# Fitting a nanobody to a molybdopterin synthase sulfur carrier subunit

How can a nanobody hold a patch of greasy side chains bordered by acidic ones? Burying the former tends to pay, but burying a charge without a partner is costly. This was the problem posed by the molybdopterin synthase sulfur carrier subunit of Lichtheimia. All structures and effects on binding here were a model's predictions, and none was measured.

Target sequence: MSVQVLYFAGAHDITHIKSEEIAIPPSQSAWTLEALINQLVQKYGDELAKLFEQCMFAVNMEAIDKENTRHVILKPGDEIGIIPPVSGG

Starting nanobody: QVQLQESGGGLVQAGGSLRLSCAASGTIGSIKTAGWYRQAPGKERELVAGILIAPFIKYADSVKGRFTISRDNAKNTVYLQMNSLKPEDTAVYYCAVSTKPKGVREKYFDYWGQGTQVTVSS

This is the structural model for those sequences.
Amino acid sequence: MSVQVLYFAGAHDITHIKSEEIAIPPSQSAWTLEALINQLVQKYGDELAKLFEQCMFAVNMEAIDKENTRHVILKPGDEIGIIPPVSGG
Amino acid sequence: QVQLQESGGGLVQAGGSLRLSCAASGTIGSIKTAGWYRQAPGKERELVAGILIAPFIKYADSVKGRFTISRDNAKNTVYLQMNSLKPEDTAVYYCAVSTKPKGVREKYFDYWGQGTQVTVSS
């Protein structure tokens, strides 16, 4: 009962890992992408929080607008991509 | 106007390899999202491999470890290397691209190729 978080580019530089599994809270039927993001900020600190201001987030290869992170319910097996901006557009 | 030209399809024996290429021509900006879809007779078209933004890549379970999607940004070309081919890989393969990094579902691709036939004989 977990999701996988993938750290690309500058996110990897902060976490020092390319991916990790994050357990879904046992009684949380509506665990959101926003809640996950907040948990990661608590784990890795302000450097990651600042990076997240400029990141694209993706769930299962679909980009999620930052306004919508509170509406995305995470399910077991979901893949979350943390994709900081890169050159080339 | 962007046009996609697929190449590299054909007939191959099971266990063999093919490399599909998809060259974009015309005035194109930066390709952000690329994908290969396939459609076998009597089946729905399915994602084979997709790149949302490099290096964020997804493969269909049936092709993992055998197929590799890549691209050459300087040439505006997308590739699909297909190894250890099986008869069930027989399908028309379609290249698709977008300049917007929204997703790899069909609706997010702005440009599609005409398709190239891949036939794998047993």

Residues are numbered sequentially along each chain, without an antibody numbering scheme. The target's strands supplied L6, F8, M56, A58, E79, I80, G81 and I83 to the site, and a loop supplied M61, E62 and A63.

Initially, the binder's CDR2 lay on the hydrophobic patch, while in CDR3, K102 made a backbone hydrogen bond to target A63, and R105 and Y108 engaged target E62. Each step altered the incumbent, the best design so far.

## Step 1: P55D

P55D, in CDR2, scored above the starting design and became the incumbent. Proline had packed against target F8, whereas aspartate only grazed it. The contacts did not explain the gain, although releasing proline's backbone constraint may have helped.

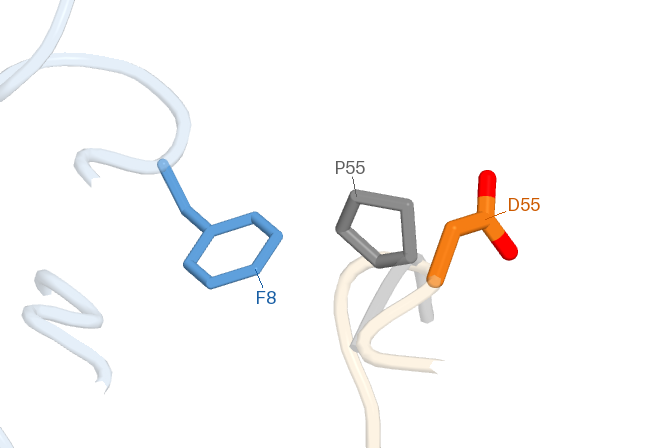
P55D beside target F8, with the old side chain gray, the new one orange and target residues blue. In every panel, a dashed line is a polar contact in that particular model; a bond that most other predictions lack is treated as absent in the text.

## Step 2: K102L+G103F

The CDR3 pair K102L+G103F ranked far worse and was dropped. K102 had bonded to target A63, with G103 brushing target M61 and E62, but the variant could not be placed reliably. Leucine retains the backbone groups for that bond, making the bulky phenylalanine a suspect, though this step could not separate them.

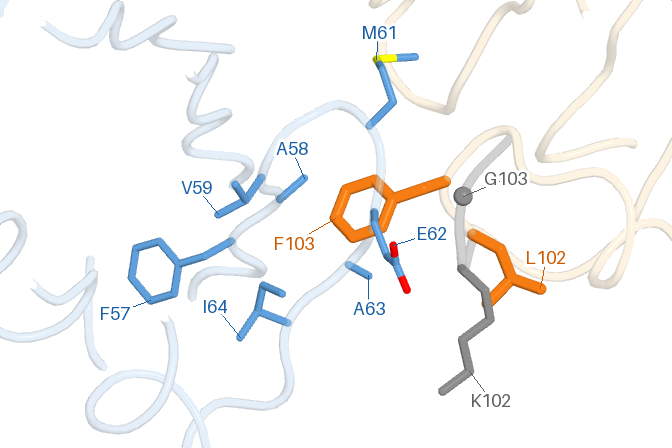
K102L+G103F laid onto the earlier pose, near target M61, E62 and A63.

## Step 3: K58H+Y108L

K58H+Y108L scored level with the incumbent, which stayed. In CDR2, histidine rested on target M61 as lysine had. In CDR3, leucine lost tyrosine's packing and hydrogen bond with target E62. That interaction was perhaps dispensable, unless the histidine offset its loss.

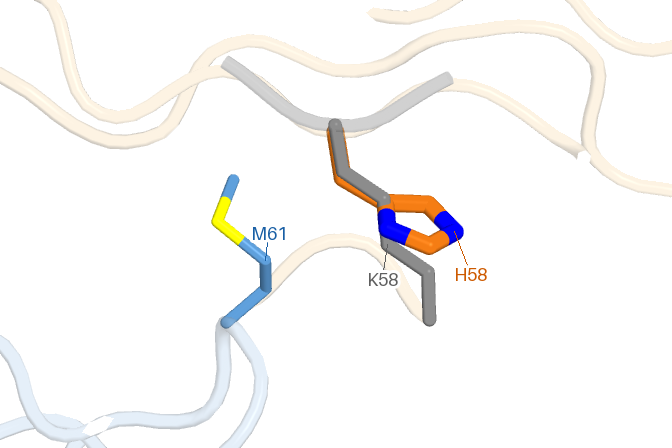
K58H beside target M61.

## Step 4: K58R

K58R ranked neither better nor worse and was set aside. Arginine kept the contact with target M61, reached N60 and formed a salt bridge with E79. Such ion pairs often gain little, since both charges must give up water.

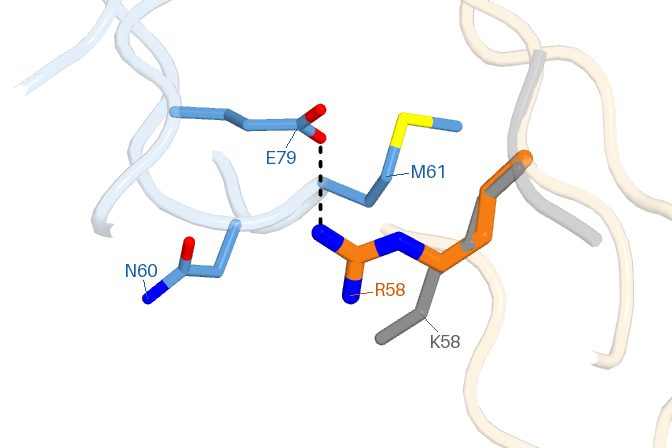
K58R with target N60, M61 and E79.

## Step 5: G103L

Alone, G103L scored far below the incumbent and was discarded. Glycine's light touch on target M61 and E62 gave way to an uncertain pose. A side chain here probably crowded the target loop or distorted CDR3.

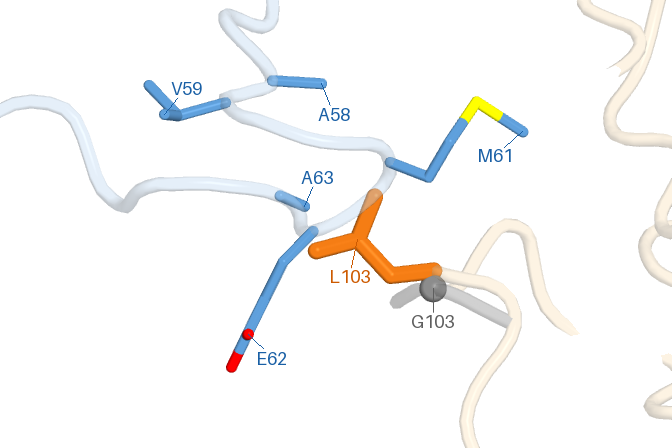
G103L overlaid on the earlier pose, beside target M61, E62 and A63.

## Step 6: F56T

With F56T the design ranked far worse, so phenylalanine stayed. This CDR2 ring had covered target L6, F8, A58, M61 and G81; the threonine variant had no dependable placement. A small, polar side chain presumably left that patch poorly covered.

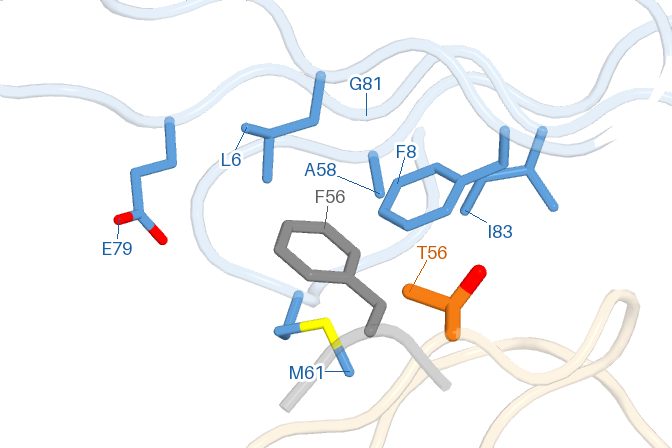
F56T among target L6, F8, A58, M61, G81 and I83.

## Step 7: G103P

G103P fell far below the incumbent in score and was rejected. Where glycine had skimmed target M61 and E62, proline left the pose unresolved. Proline is compact but rigid, so glycine's backbone freedom may have mattered as well as its size.

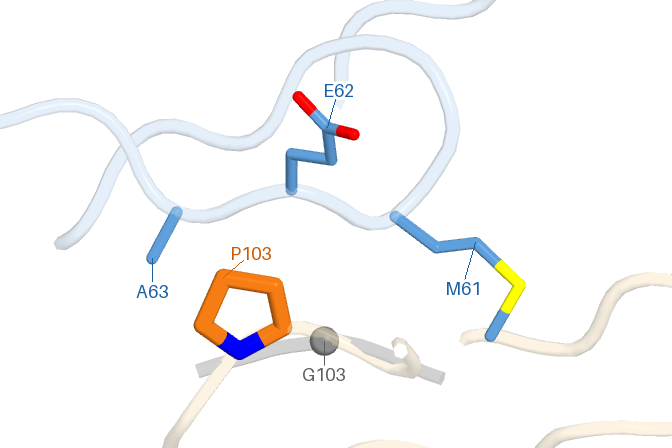
G103P near target M61, E62 and A63.

## Step 8: F56W

F56W ranked better and was carried forward. Tryptophan kept phenylalanine's partners and also packed on target N60, E79 and I83, although binder V104 loosened from target M61. The broader ring system likely covered the strands more completely.

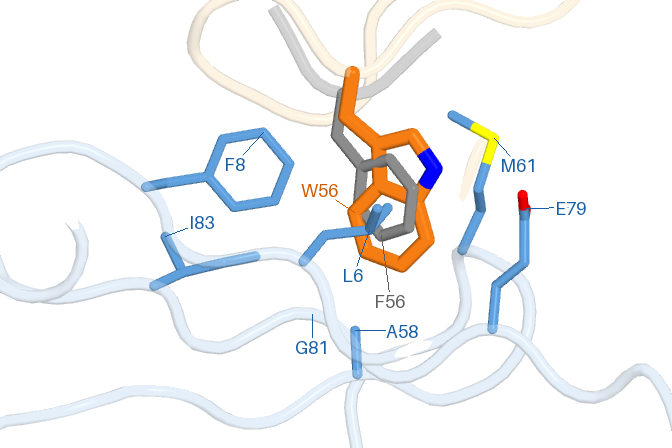
F56W against target L6, F8, A58, M61, E79, G81 and I83.

## Step 9: W56I

Substitution W56I scored far below the new incumbent and was abandoned. Tryptophan's broad footprint was replaced by no trustworthy arrangement. Since isoleucine fared as threonine had, hydrophobicity alone seemed insufficient: both are short and branched, without an aromatic ring's flat face.

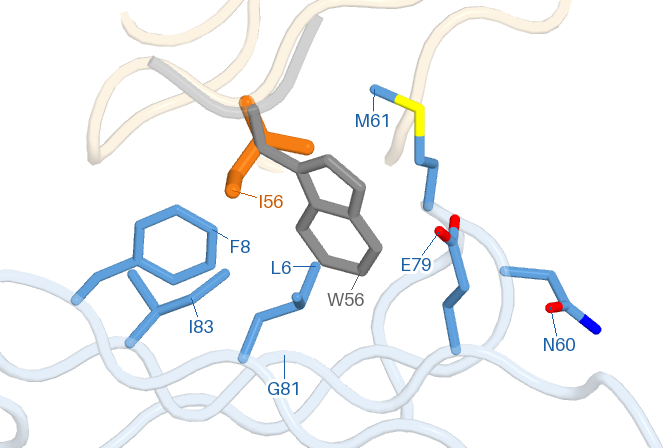
W56I superimposed on the earlier pose, among target L6, F8, M61 and I83.

## Step 10: I57V

I57V left the ranking essentially unchanged and was not kept. Both CDR2 side chains merely brushed target M61, so removing a carbon apparently mattered little. Binder V104 regained its packing on that methionine without evident benefit.

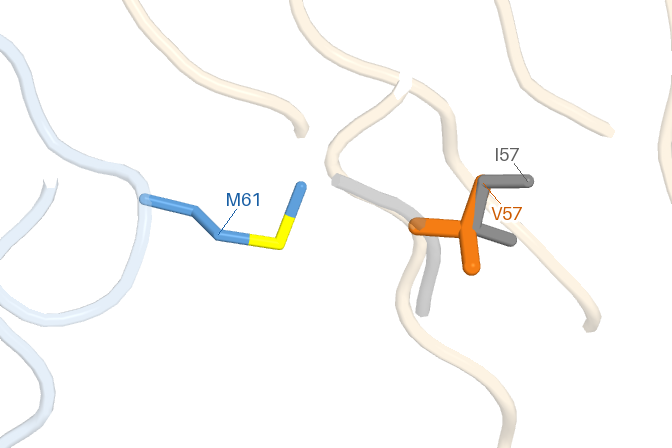
I57V near target M61.

## Step 11: L52Y

L52Y scored about the same as the incumbent, so leucine remained. In CDR2, leucine had touched target M61; tyrosine added M56, A58 and I83. Binder I53, A54 and V104 also gained packing on target M56, F8 and M61, respectively. A wider interface did not guarantee a better prediction.

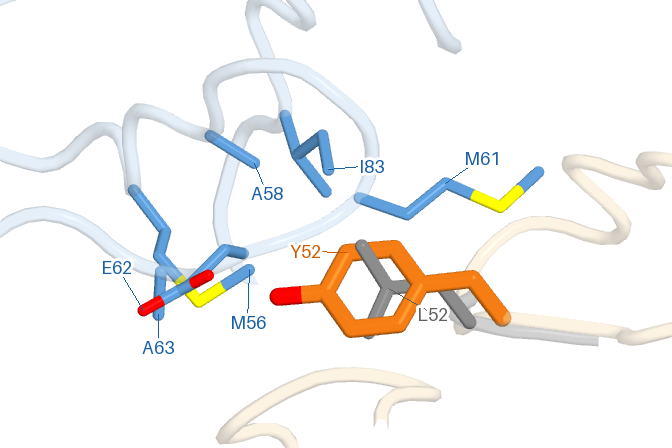
L52Y with target M56, A58, M61 and I83.

## Step 12: I53F

Nor did the ranking shift appreciably with I53F, which was passed over. This CDR2 isoleucine now lay on target I83, and phenylalanine extended to F8 and V86. Binder V104 regained target M61, but binder W56 lost target I83, so gains and losses may have cancelled.

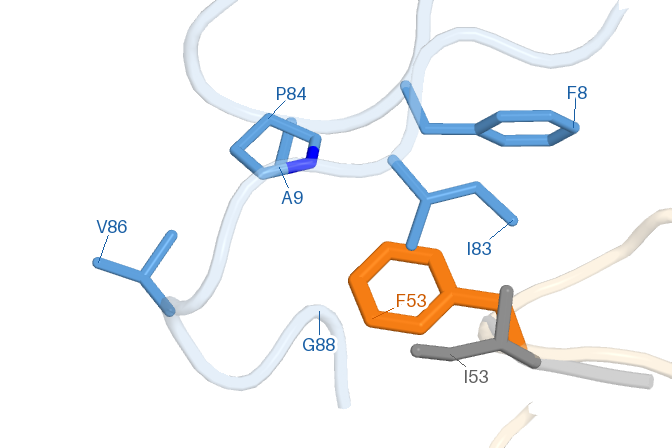
I53F beside target F8, I83 and V86.

## Step 13: G103L

Retried in the tryptophan-bearing incumbent, G103L ranked far worse and was again dropped. Glycine had hardly touched target M61, yet leucine left no credible pose. The improved CDR2 evidently could not compensate for disturbing CDR3.

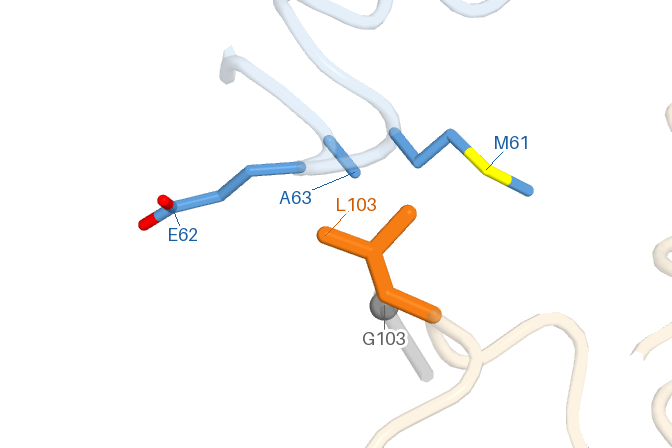
G103L next to target M61, E62 and A63.

## Step 14: I53V

I53V tied with the incumbent, near enough, and was not adopted. Valine packed on target I83 just as isoleucine had, and binder V104 returned to target M61. Position 53 appeared to accept hydrophobic side chains of quite different sizes.

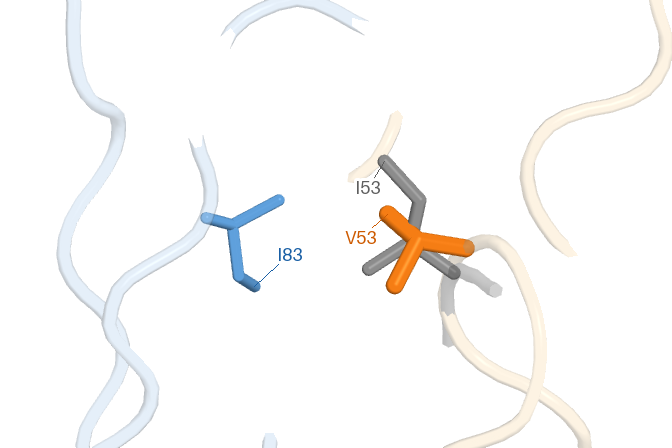
I53V against target I83.

## Step 15: P101V

P101V, in CDR3, scored above the incumbent and replaced it. Both residues packed on target M56. Elsewhere, binder A54 gained target F8 while binder W56 lost target I83. These contacts offered no clear explanation; valine may have preserved the hydrophobic contact while letting the loop relax.

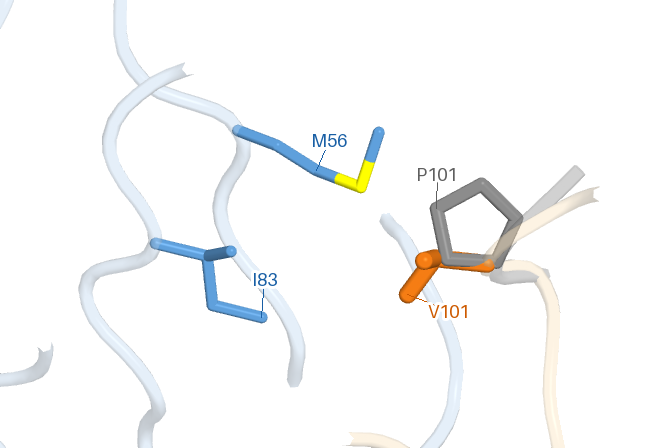
P101V with target M56 and I83.

## Step 16: A54P+V104I

Together, A54P+V104I ranked better and were both retained. In CDR2, proline gave up alanine's contact with target F8. In CDR3, the longer isoleucine packed on target M61, which valine had only grazed. Binder W56 recovered target I83 but lost a hydrogen bond to target E79. Fuller packing or a stiffer CDR2 could have helped, but neither substitution was tested alone.

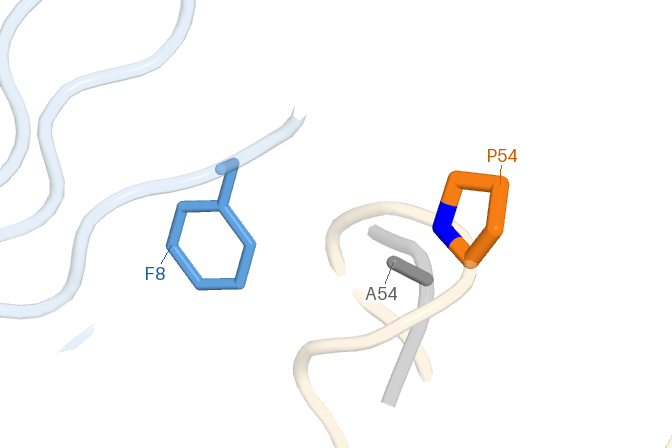
A54P near target F8.

## The resulting design

The best design carried A54P+P55D+F56W+P101V+V104I. It ranked far better than the start, with a confidently predicted interface.

Final nanobody: QVQLQESGGGLVQAGGSLRLSCAASGTIGSIKTAGWYRQAPGKERELVAGILIPDWIKYADSVKGRFTISRDNAKNTVYLQMNSLKPEDTAVYYCAVSTKVKGIREKYFDYWGQGTQVTVSS

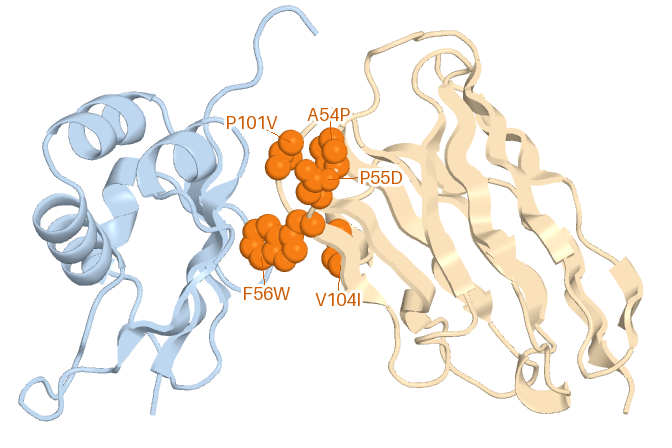
The final complex, with the target pale blue, the binder pale orange and side chains changed from the start as orange spheres.

## What this target wants from a binder

The predictions favored a broad aromatic at binder position 56, preferably tryptophan, spanning target L6, F8, A58, M61, G81 and I83. Around it, they favored valine at 101 against target M56, aspartate over proline at 55, and isoleucine at 104 against target M61 in combination with proline at 54. Hydrophobic residues at 52 and 53 completed the patch, with no predicted reward for enlarging them.

Along the target loop, the favored designs retained the backbone bond from binder K102 to target A63, and the pairing of binder R105 and Y108 with target E62, though none was shown to be essential. An extra salt bridge from position 58 offered no predicted advantage. Above all, the predictions argued against short, branched residues at 56 and against replacing glycine 103, which seemed indispensable despite scarcely touching the target.